Designing a minibinder for a DUF7684 protein

The target is the DUF7684 domain-containing protein from Paludibacterium paludis.

Target sequence: MYRSNISVFSPTEPCSTAGLKKPFAVLLDTRDPLWADSTFLNQKVAELLDMGCRYYVCFGPQSEFVHDQIDDVILNRACEESVLTTFHDDEAITDVVNFFRVVAMSGMVGGLLLADDQKSWLGKL

Starting binder sequence: MRLVLSSEVLKRILENGALIVSYSDGSEEEVEISEGMTVEELIELLMKIASEARREGKRASIEPA

Computed backbone of the complex, before any changes:
């Protein structure tokens, strides 16, 4: 029986309260314009790396840009663990959720969704 | 890494026994997939590929061979 759940937080909430054990994967709803703010992006990615996030799945039309910025943060922090980032700029929410559960969360203790527009994800996780 | 992974693409990678890695510098490599590789093992391989490309300052794209 599978018991893996996806925790849902806003991008501005401290992720440490999620109680996630490492390793985990994160799904980022990059439709939120906050992801274009480099200060926010750097701080959030550093927080997630420190918590043991090993896979960053970026969703939305700006997801390639956000993905590239995340790669720069990972590189600059000289992470000892291998970390994967992907972007999904032409997929329906249901398709990226299926990818997240089947592929990204494979081998992970859990998953995290960061989204401001949480209603668009309700019933699809 | 640019990766459009549907379940179908993932199955094709595992069935073909190889994937193509294309890099932002224009180079390519074919990576063999062990017979019987699990999804978890494939993800670990992709993590290594992505991390190595990142250290070389380039982006990787993955597609079935």
């Amino acid at each position: 029986m599978y018991r893996s759940n996806i925790s849902v937080f806003s991008p501005t909430e401290p992720c440490s309260t999620a109680g996630l054990k490492k390793p985990f994967a994160v799904l980022l709803d990059t439709r939120d314009p906050l992801w274009a703010d480099s200060t926010f992006l750097n701080q959030k990615v550093a927080e997630l790396l420190d918590m043991g996030c090993r896979y960053y799945v970026c969703f939305g039309p700006q997801s390639e840009f956000v993905h590239d910025q995340i790669d720069d943060v990972i590189l600059n922090r000289a992470c000892e663990e291998s970390v994967l980032t992907t972007f999904h700029d032409d997929e329906a929410i249901t398709d990226v959720v299926n990818f997240f559960r089947v592929v990204a969360m494979s081998g992970m203790v859990g998953g995290l969704l960061l989204a401001d527009d949480q209603k668009s994800w309700l019933g699809k996780l | 890494m640019r990766l459009v992974l549907s379940s179908e693409v993932l199955k094709r990678i595992l069935e073909n026994g190889a994937l193509i890695v294309s890099y932002s510098d224009g180079s390519e490599e074919e990576v063999e997939i062990s017979e019987g590789m699990t999804v978890e093992e494939l993800i670990e391989l992709l993590m290594k590929i992505a991390s190595e490309a990142r250290r070389e300052g380039k982006r990787a794209s993955i597609e079935p061979a």

Every structure and binding outcome here is a computed prediction, not a measurement.

1. The first step is M1N/S7L/L46P/R59Y. Binder M1 hydrogen-bonds through its backbone to target H67 and T85, S7 grazes target N98, L46 rests on target L84, and R59 forms a salt bridge with target D68. True or false: this variant is predicted to outperform the starting design? False, it falls far behind, with no reliable binding arrangement. Proline may disrupt the binder's second helix, and tyrosine cannot keep the salt bridge, but these effects are not separated.

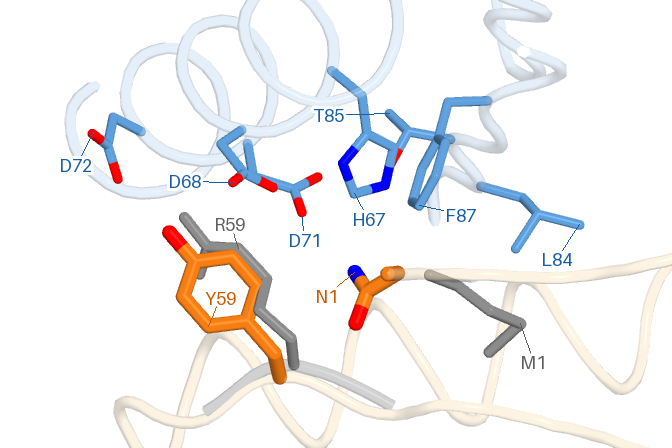
M1N and R59Y near target H67, D68 and T85, with the variant laid onto the earlier pose (old side chains gray, new ones orange, target residues blue). Here and below, any dashes link polar atoms that lie close in one sampled model; only those that persist from model to model count as bonds in the text.

2. Suppose someone swaps in M47A/A50Q on the second helix, where M47 lies against target R54, S82 and L84, and A50 just reaches target V83 and L84. Is that a predicted upgrade? Yes, and both substitutions are kept. A47 still touches target S82 and L84, while Q50 hydrogen-bonds to target H67 and T85, including the T85 backbone. Anchoring to this target strand plausibly outweighs a lost salt bridge between binder E44 and target R54.

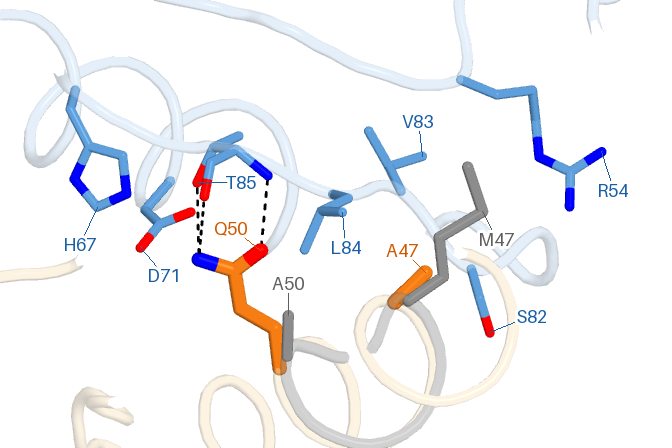
M47A and A50Q with target H67, S82, L84 and T85.

3. Next comes L10V/V39A/L46F/K48R. Binder L10 and V39 both touch target V103, L46 meets target L84, and K48 brushes target S82. Does modelled affinity rise or fall relative to the best design so far? It falls. F46 and R48 keep the old contacts, but V10 and A39 no longer reach target V103. Thinner hydrophobic cover may contribute, as could crowding by the phenylalanine.

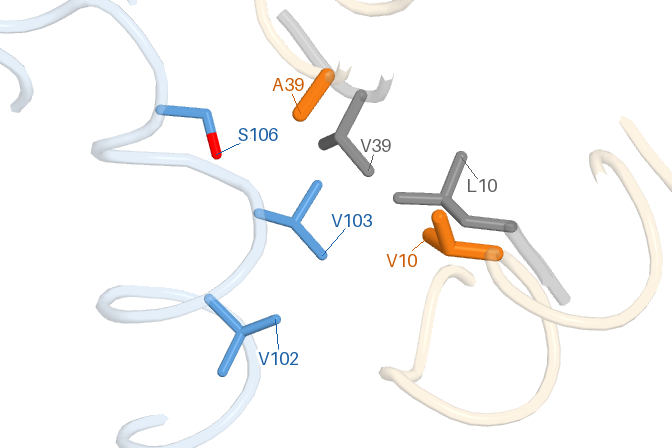
V39A and L10V with target V102, V103 and S106.

4. In V4F/R54Y, binder V4 only skims target F87 and E91, whereas binder R54 forms a salt bridge with target D71 and hydrogen bonds to target T85 and the V83 backbone. Is the predicted effect on affinity positive, negative or null? Negative, and the complex becomes uncertain. The likelier cause is losing arginine, whose charge and reach suit this acidic site.

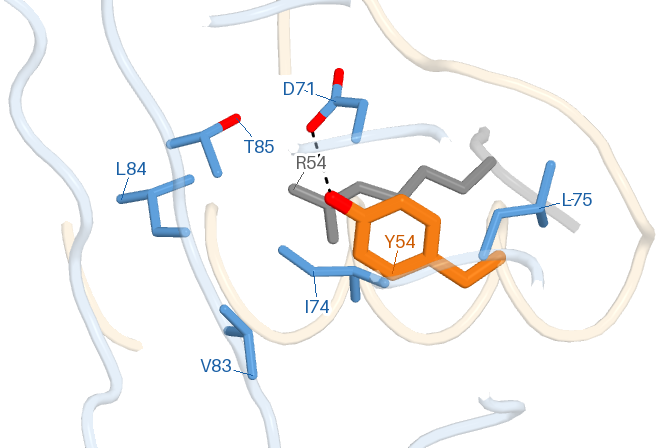
R54Y with target D71, I74, V83 and T85.

5. Take L3F/L10I/E40A/R54A. Binder L3 touches target T86, L10 target V103, and E40 target S106 and G107, while R54 pairs with target D71. Does this make a better binder in the model? No, a worse one. F3 and I10 keep their partners and A40 stays by target S106, but A54 touches only target L75. Binder Q50 picks up a hydrogen bond to target D71, apparently too little to replace arginine's network.

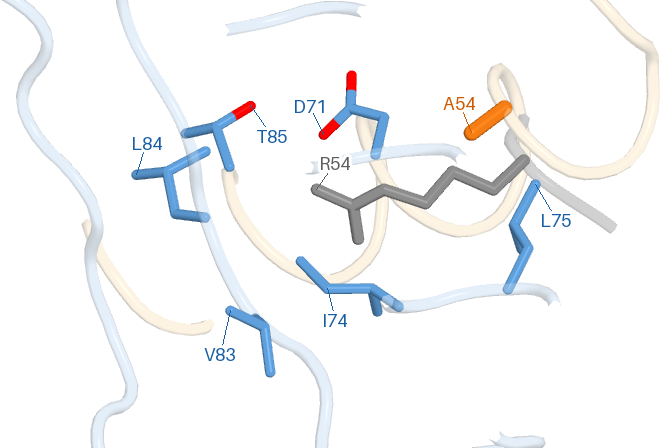
R54A with target D71, I74, L75 and V83.

6. Binder L46 sits against target L84, and Q50 hydrogen-bonds to target H67 and T85. If the best design so far acquires L46E/Q50R, which way does predicted binding move? Sharply downward, with no dependable placement on the target. Glutamate brings a charge to a hydrophobic contact, and arginine cannot accept hydrogen bonds as glutamine's amide does; either could be responsible.

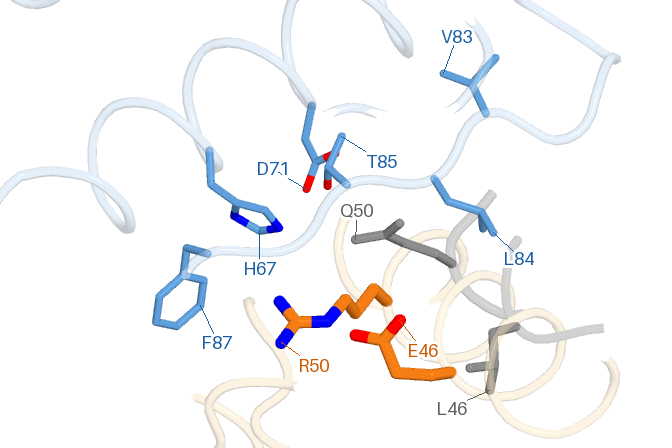
Q50R and L46E with target H67, L84 and T85.

7. Now consider R2F/I43V/L46F/A47V. Binder R2 touches target F87, I43 meets target Y55, L84 and V103, and L46 and A47 also contact target L84. True or false: the variant is expected to beat the best design so far? False, it does far worse and finds no convincing fit. Reshaping so much of the surface around target L84 may spoil the packing, though no single substitution can be blamed.

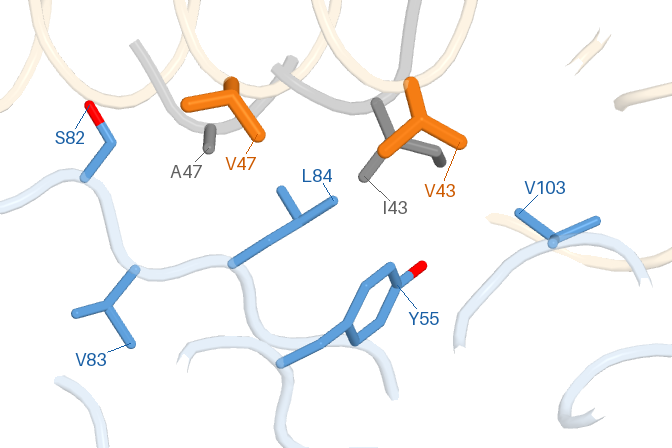
I43V and A47V with target Y55, S82, L84 and V103.

8. Suppose the binder takes V4Y/S7L/E44R/S51T. Its V4 grazes target F87 and E91, S7 grazes target N98 and V102, E44 has no stable partner, and S51 hydrogen-bonds to the target V83 backbone. Is this a computed upgrade? Yes, and the whole set is carried forward. Y4 settles against target E91, L7 against target V102, and T51 adds contact with target S82 while keeping the hydrogen bond; R44 remains unpartnered. Slightly larger side chains probably fill gaps, though the credit cannot be divided.

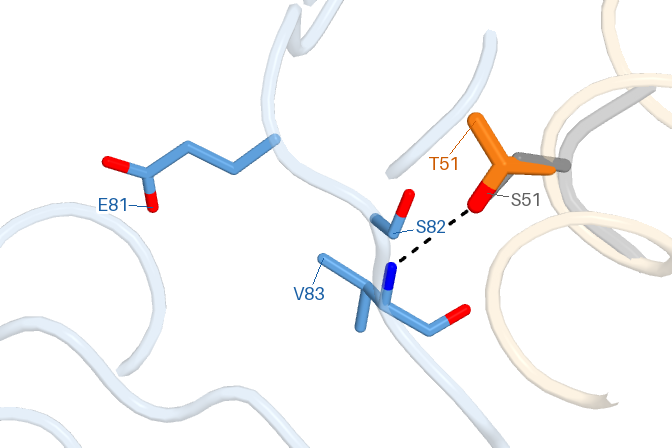
S51T with target E81, S82 and V83.

9. With A47S/T51N, the question concerns binder A47, which touches target S82 and L84, and T51, which touches target S82 and bonds to the V83 backbone. Is affinity predicted to be lost or gained? It is lost. N51 preserves threonine's contacts, but S47 only skims the target. A polar hydroxyl may suit the surface of target L84 less well than alanine's methyl group.

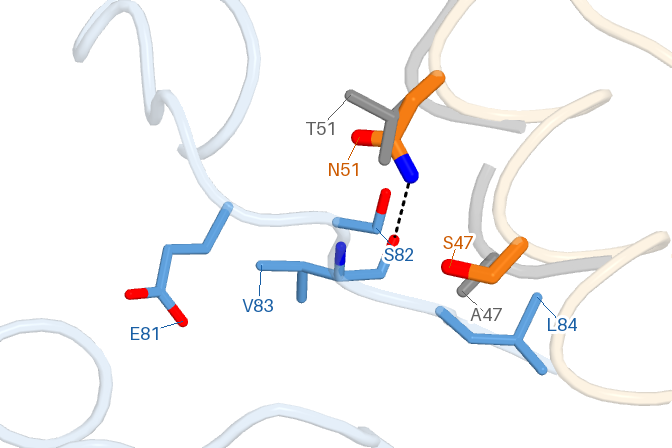
T51N and A47S with target S82, V83 and L84.

10. A47L alone enlarges the binder side chain facing target S82 and L84. Is its modelled effect positive, negative or null? Strongly negative, leaving no trustworthy complex. Branched leucine probably cannot fit where the helix approaches the target. The starting design does accommodate methionine here, but that side chain is more flexible and has alanine rather than glutamine nearby at position 50.

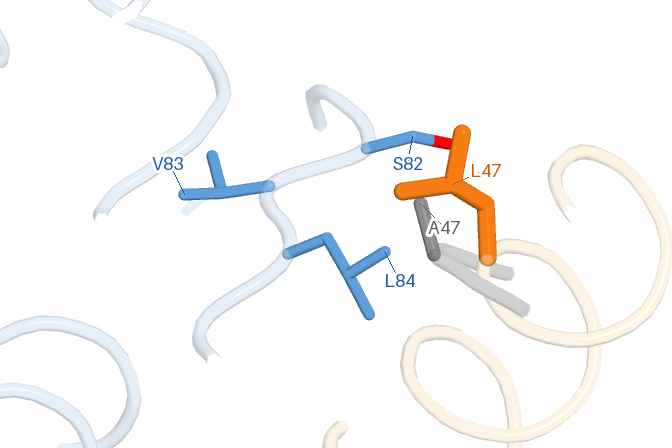
A47L with target S82, V83 and L84.

11. M1Q/L3F alters the binder's N-terminal loop, where M1 touches target L84 and makes backbone hydrogen bonds to target H67 and T85, and L3 brushes target F87. Does it improve predicted binding? No, it is about the same, and is not kept. Q1 moves to target E64, while F3 meets target H67, L84 and T86 and pairs backbones with F87. The loop seems to trade one set of contacts for another.

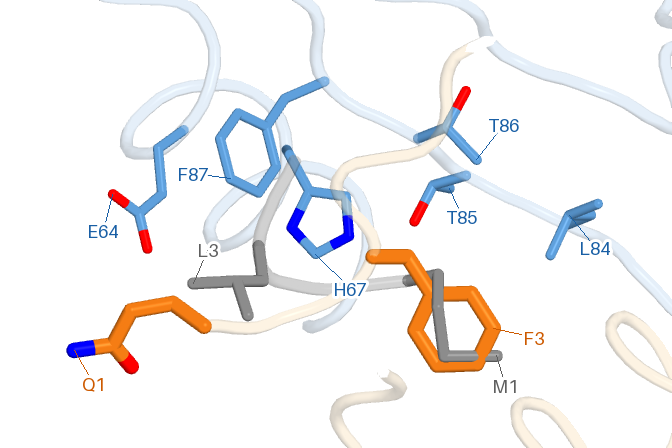
M1Q and L3F with target E64, H67, T86 and F87, the old binder laid onto the new pose.

12. Binder R2 forms salt bridges with target E64 and D68, and V39 touches target V103. Given R2S/V39E, which direction does computed binding take? Upward, and both substitutions stay. S2 hydrogen-bonds to the same acids and lies against target H67 and F87, while E39 only grazes target V102. Binder M1 gives up its backbone bonds, and L3 gains bonds to target H67 and F87. Small serine may let the loop seat more closely, although its effect is not isolated.

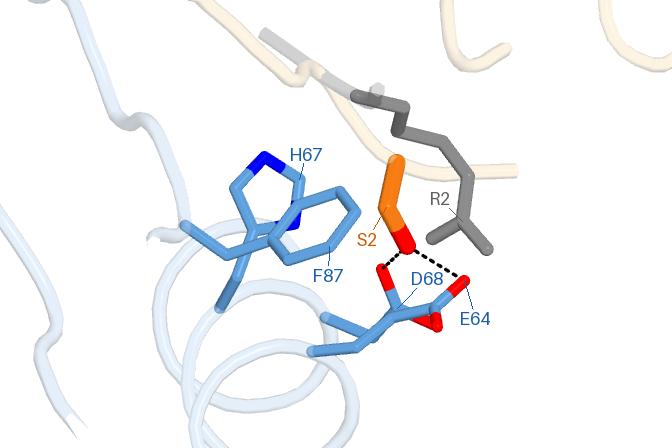
R2S with target E64, H67, D68 and F87.

13. E39Y/A47L changes binder E39, barely in reach of target V102, and A47, against target S82 and L84. True or false: the variant is predicted to bind more strongly than the best design so far? False, it is far weaker, with no reliable arrangement. Leucine at 47 has the same effect alone in step 10, so this says little about tyrosine at 39.

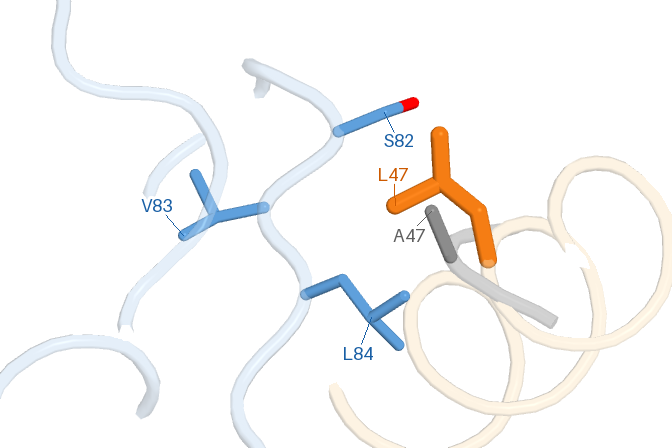
A47L with target S82, V83 and L84.

14. Suppose L3S/L46V goes in. Binder L3 rests on target T86 and makes backbone bonds to target H67 and F87, and L46 contacts target L84. Is an upgrade expected? No, a large downgrade. S3 hydrogen-bonds to target E91, binder Y4 takes over the pairing with target F87, and binder S2 loses target E64 and H67. V46 hardly reaches target L84. The loop appears to slip along the target strand, perhaps for want of a hydrophobic anchor.

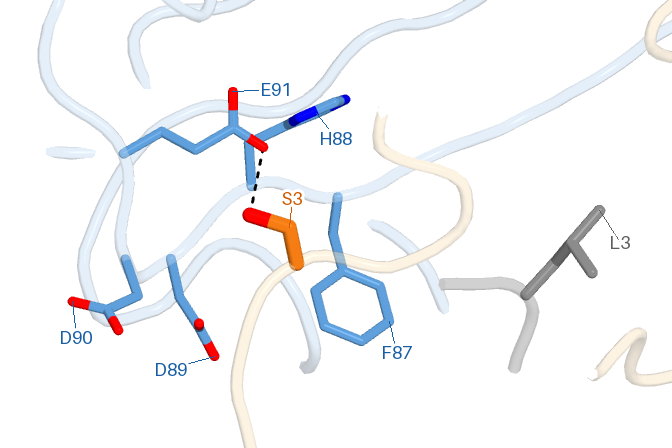
L3S with target F87, H88 and E91, the old binder laid onto the new pose.

15. Q50H replaces the binder glutamine that touches target L84 and hydrogen-bonds to the T85 backbone. Does predicted affinity gain or lose? It loses heavily. H50 touches target L84 and T85 but hydrogen-bonds to target D71 instead, and binder R54 loses its bond to target T85. The rigid ring probably cannot reproduce the amide's geometry against the strand.

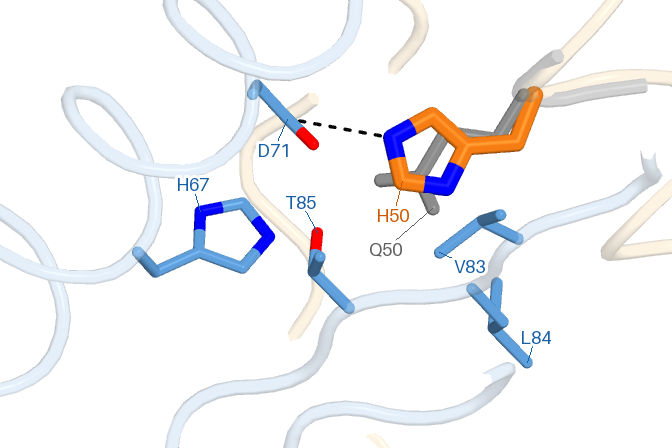
Q50H with target H67, D71, L84 and T85.

16. In M1I/L3F, binder M1 now only brushes target H67 and D68, while L3 touches target T86 and bonds to target H67 and F87. Is the computed effect positive, negative or null? Negative. I1 remains peripheral, and F3 keeps the backbone bonds but shifts its packing to target H67 and L84. Binder S2 loses contact with target H67, and I43 with target Y55. The ring may nudge its neighbors aside, though step 11 shows it can be tolerated in another setting.

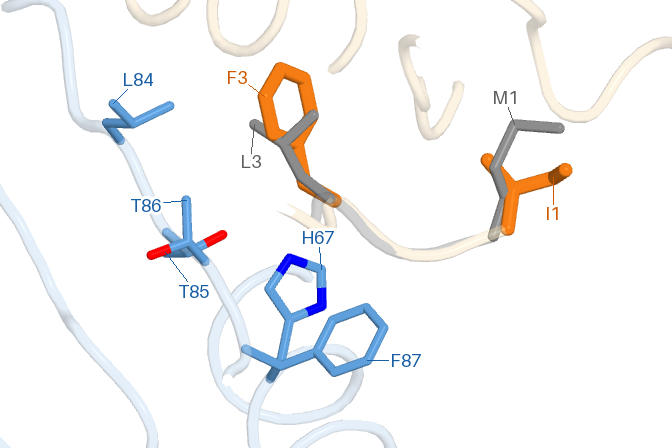
L3F and M1I with target H67, L84, T86 and F87.

17. Binder S2 hydrogen-bonds to target E64 and D68, and A47 sits close to target L84. Does S2P/A47R give a better predicted binder? No, a far worse one, whose placement is uncertain. Proline has no hydrogen-bond donor to offer the acids, and arginine adds bulk and charge at an apparently tight spot. Either could suffice.

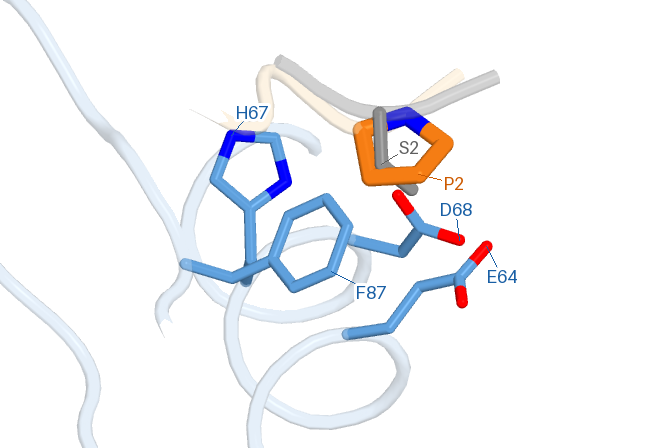
S2P with target E64, H67, D68 and F87.

18. Binder L5 lies against target T86 and F99, and R55 hydrogen-bonds to the backbone of target C79 and E80. With L5Y/R55E, where does modelled binding go? Steeply down, with no convincing complex. Tyrosine may be too large for leucine's place, while glutamate cannot donate hydrogen bonds to backbone carbonyls and faces an already acidic loop.

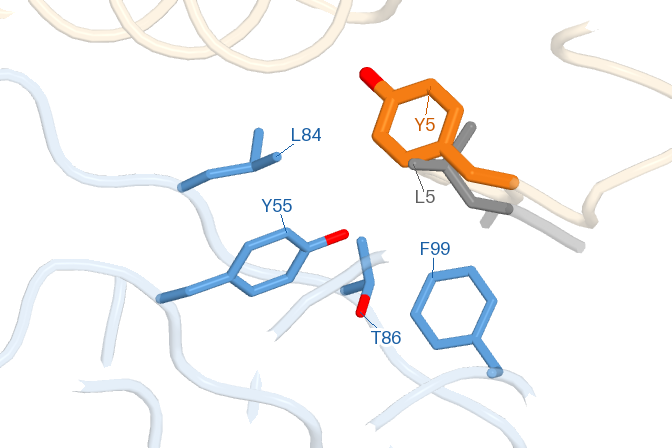
L5Y with target Y55, L84, T86 and F99.

19. A60I changes a residue in the binder's third strand that has no lasting contact with the target. True or false: it is predicted to outperform the best design so far? True, by a wide margin, and it is kept. I60 does not touch the target either. Binder Y4 gains a hydrogen bond to target E91 and L7 meets target N98, while some packing on target V103 and L84 disappears. These contacts do not explain the gain; isoleucine, which favors strands, may steady the binder's own fold.

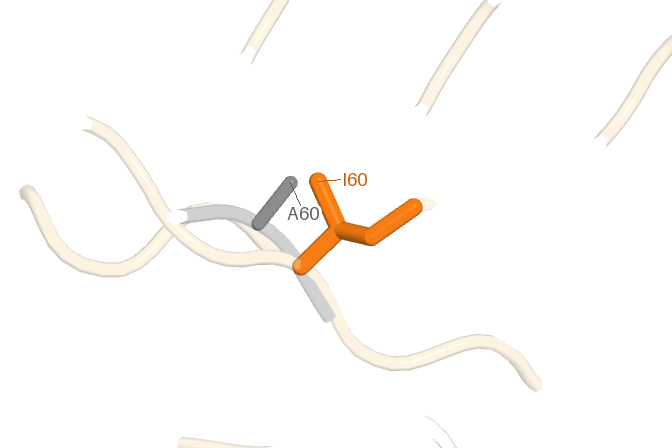
A60I, with no target residue close enough to be drawn.

The best design overall carries R2S/V4Y/S7L/V39E/E44R/M47A/A50Q/S51T/A60I. It has a confidently modelled interface and is predicted to bind far better than the start.

Final binder sequence: MSLYLSLEVLKRILENGALIVSYSDGSEEEVEISEGMTEEELIRLLAKIQTEARREGKRISIEPA

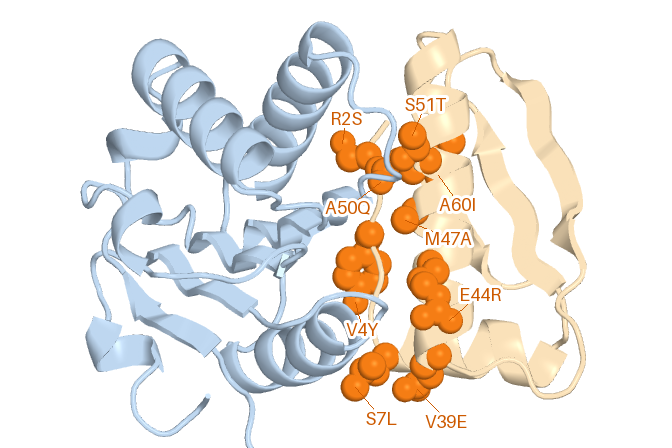
The final complex, with the target pale blue, the binder pale orange, and side chains that differ from the start as orange spheres.

The predictions favor a binder that grips the target strand from L84 to H88 with both its N-terminal loop and its second helix. In the loop, they favor serine at 2 for target E64 and D68, leucines at 3 and 5 over target T86, and tyrosine at 4 beside target E91. Binder L7, L10 and I43 cover the hydrophobic patch formed by target Y55, F99, V102 and V103.

Along the helix, the models prefer small, nonpolar alanine at 47, glutamine at 50 for the target T85 backbone, and threonine at 51 for the V83 backbone. Binder arginines at 54 and 59 meet target D68, D71 and D72, and another at 55 holds the C79 and E80 backbone. Behind the interface, isoleucine at 60 is strongly favored.

The clearest things to avoid, each tested alone, are leucine at 47 and histidine at 50. The predictions also discourage replacing binder L46 or those arginines, and putting proline at 2, serine at 3 or tyrosine at 5, though that evidence comes from combined substitutions and is less certain.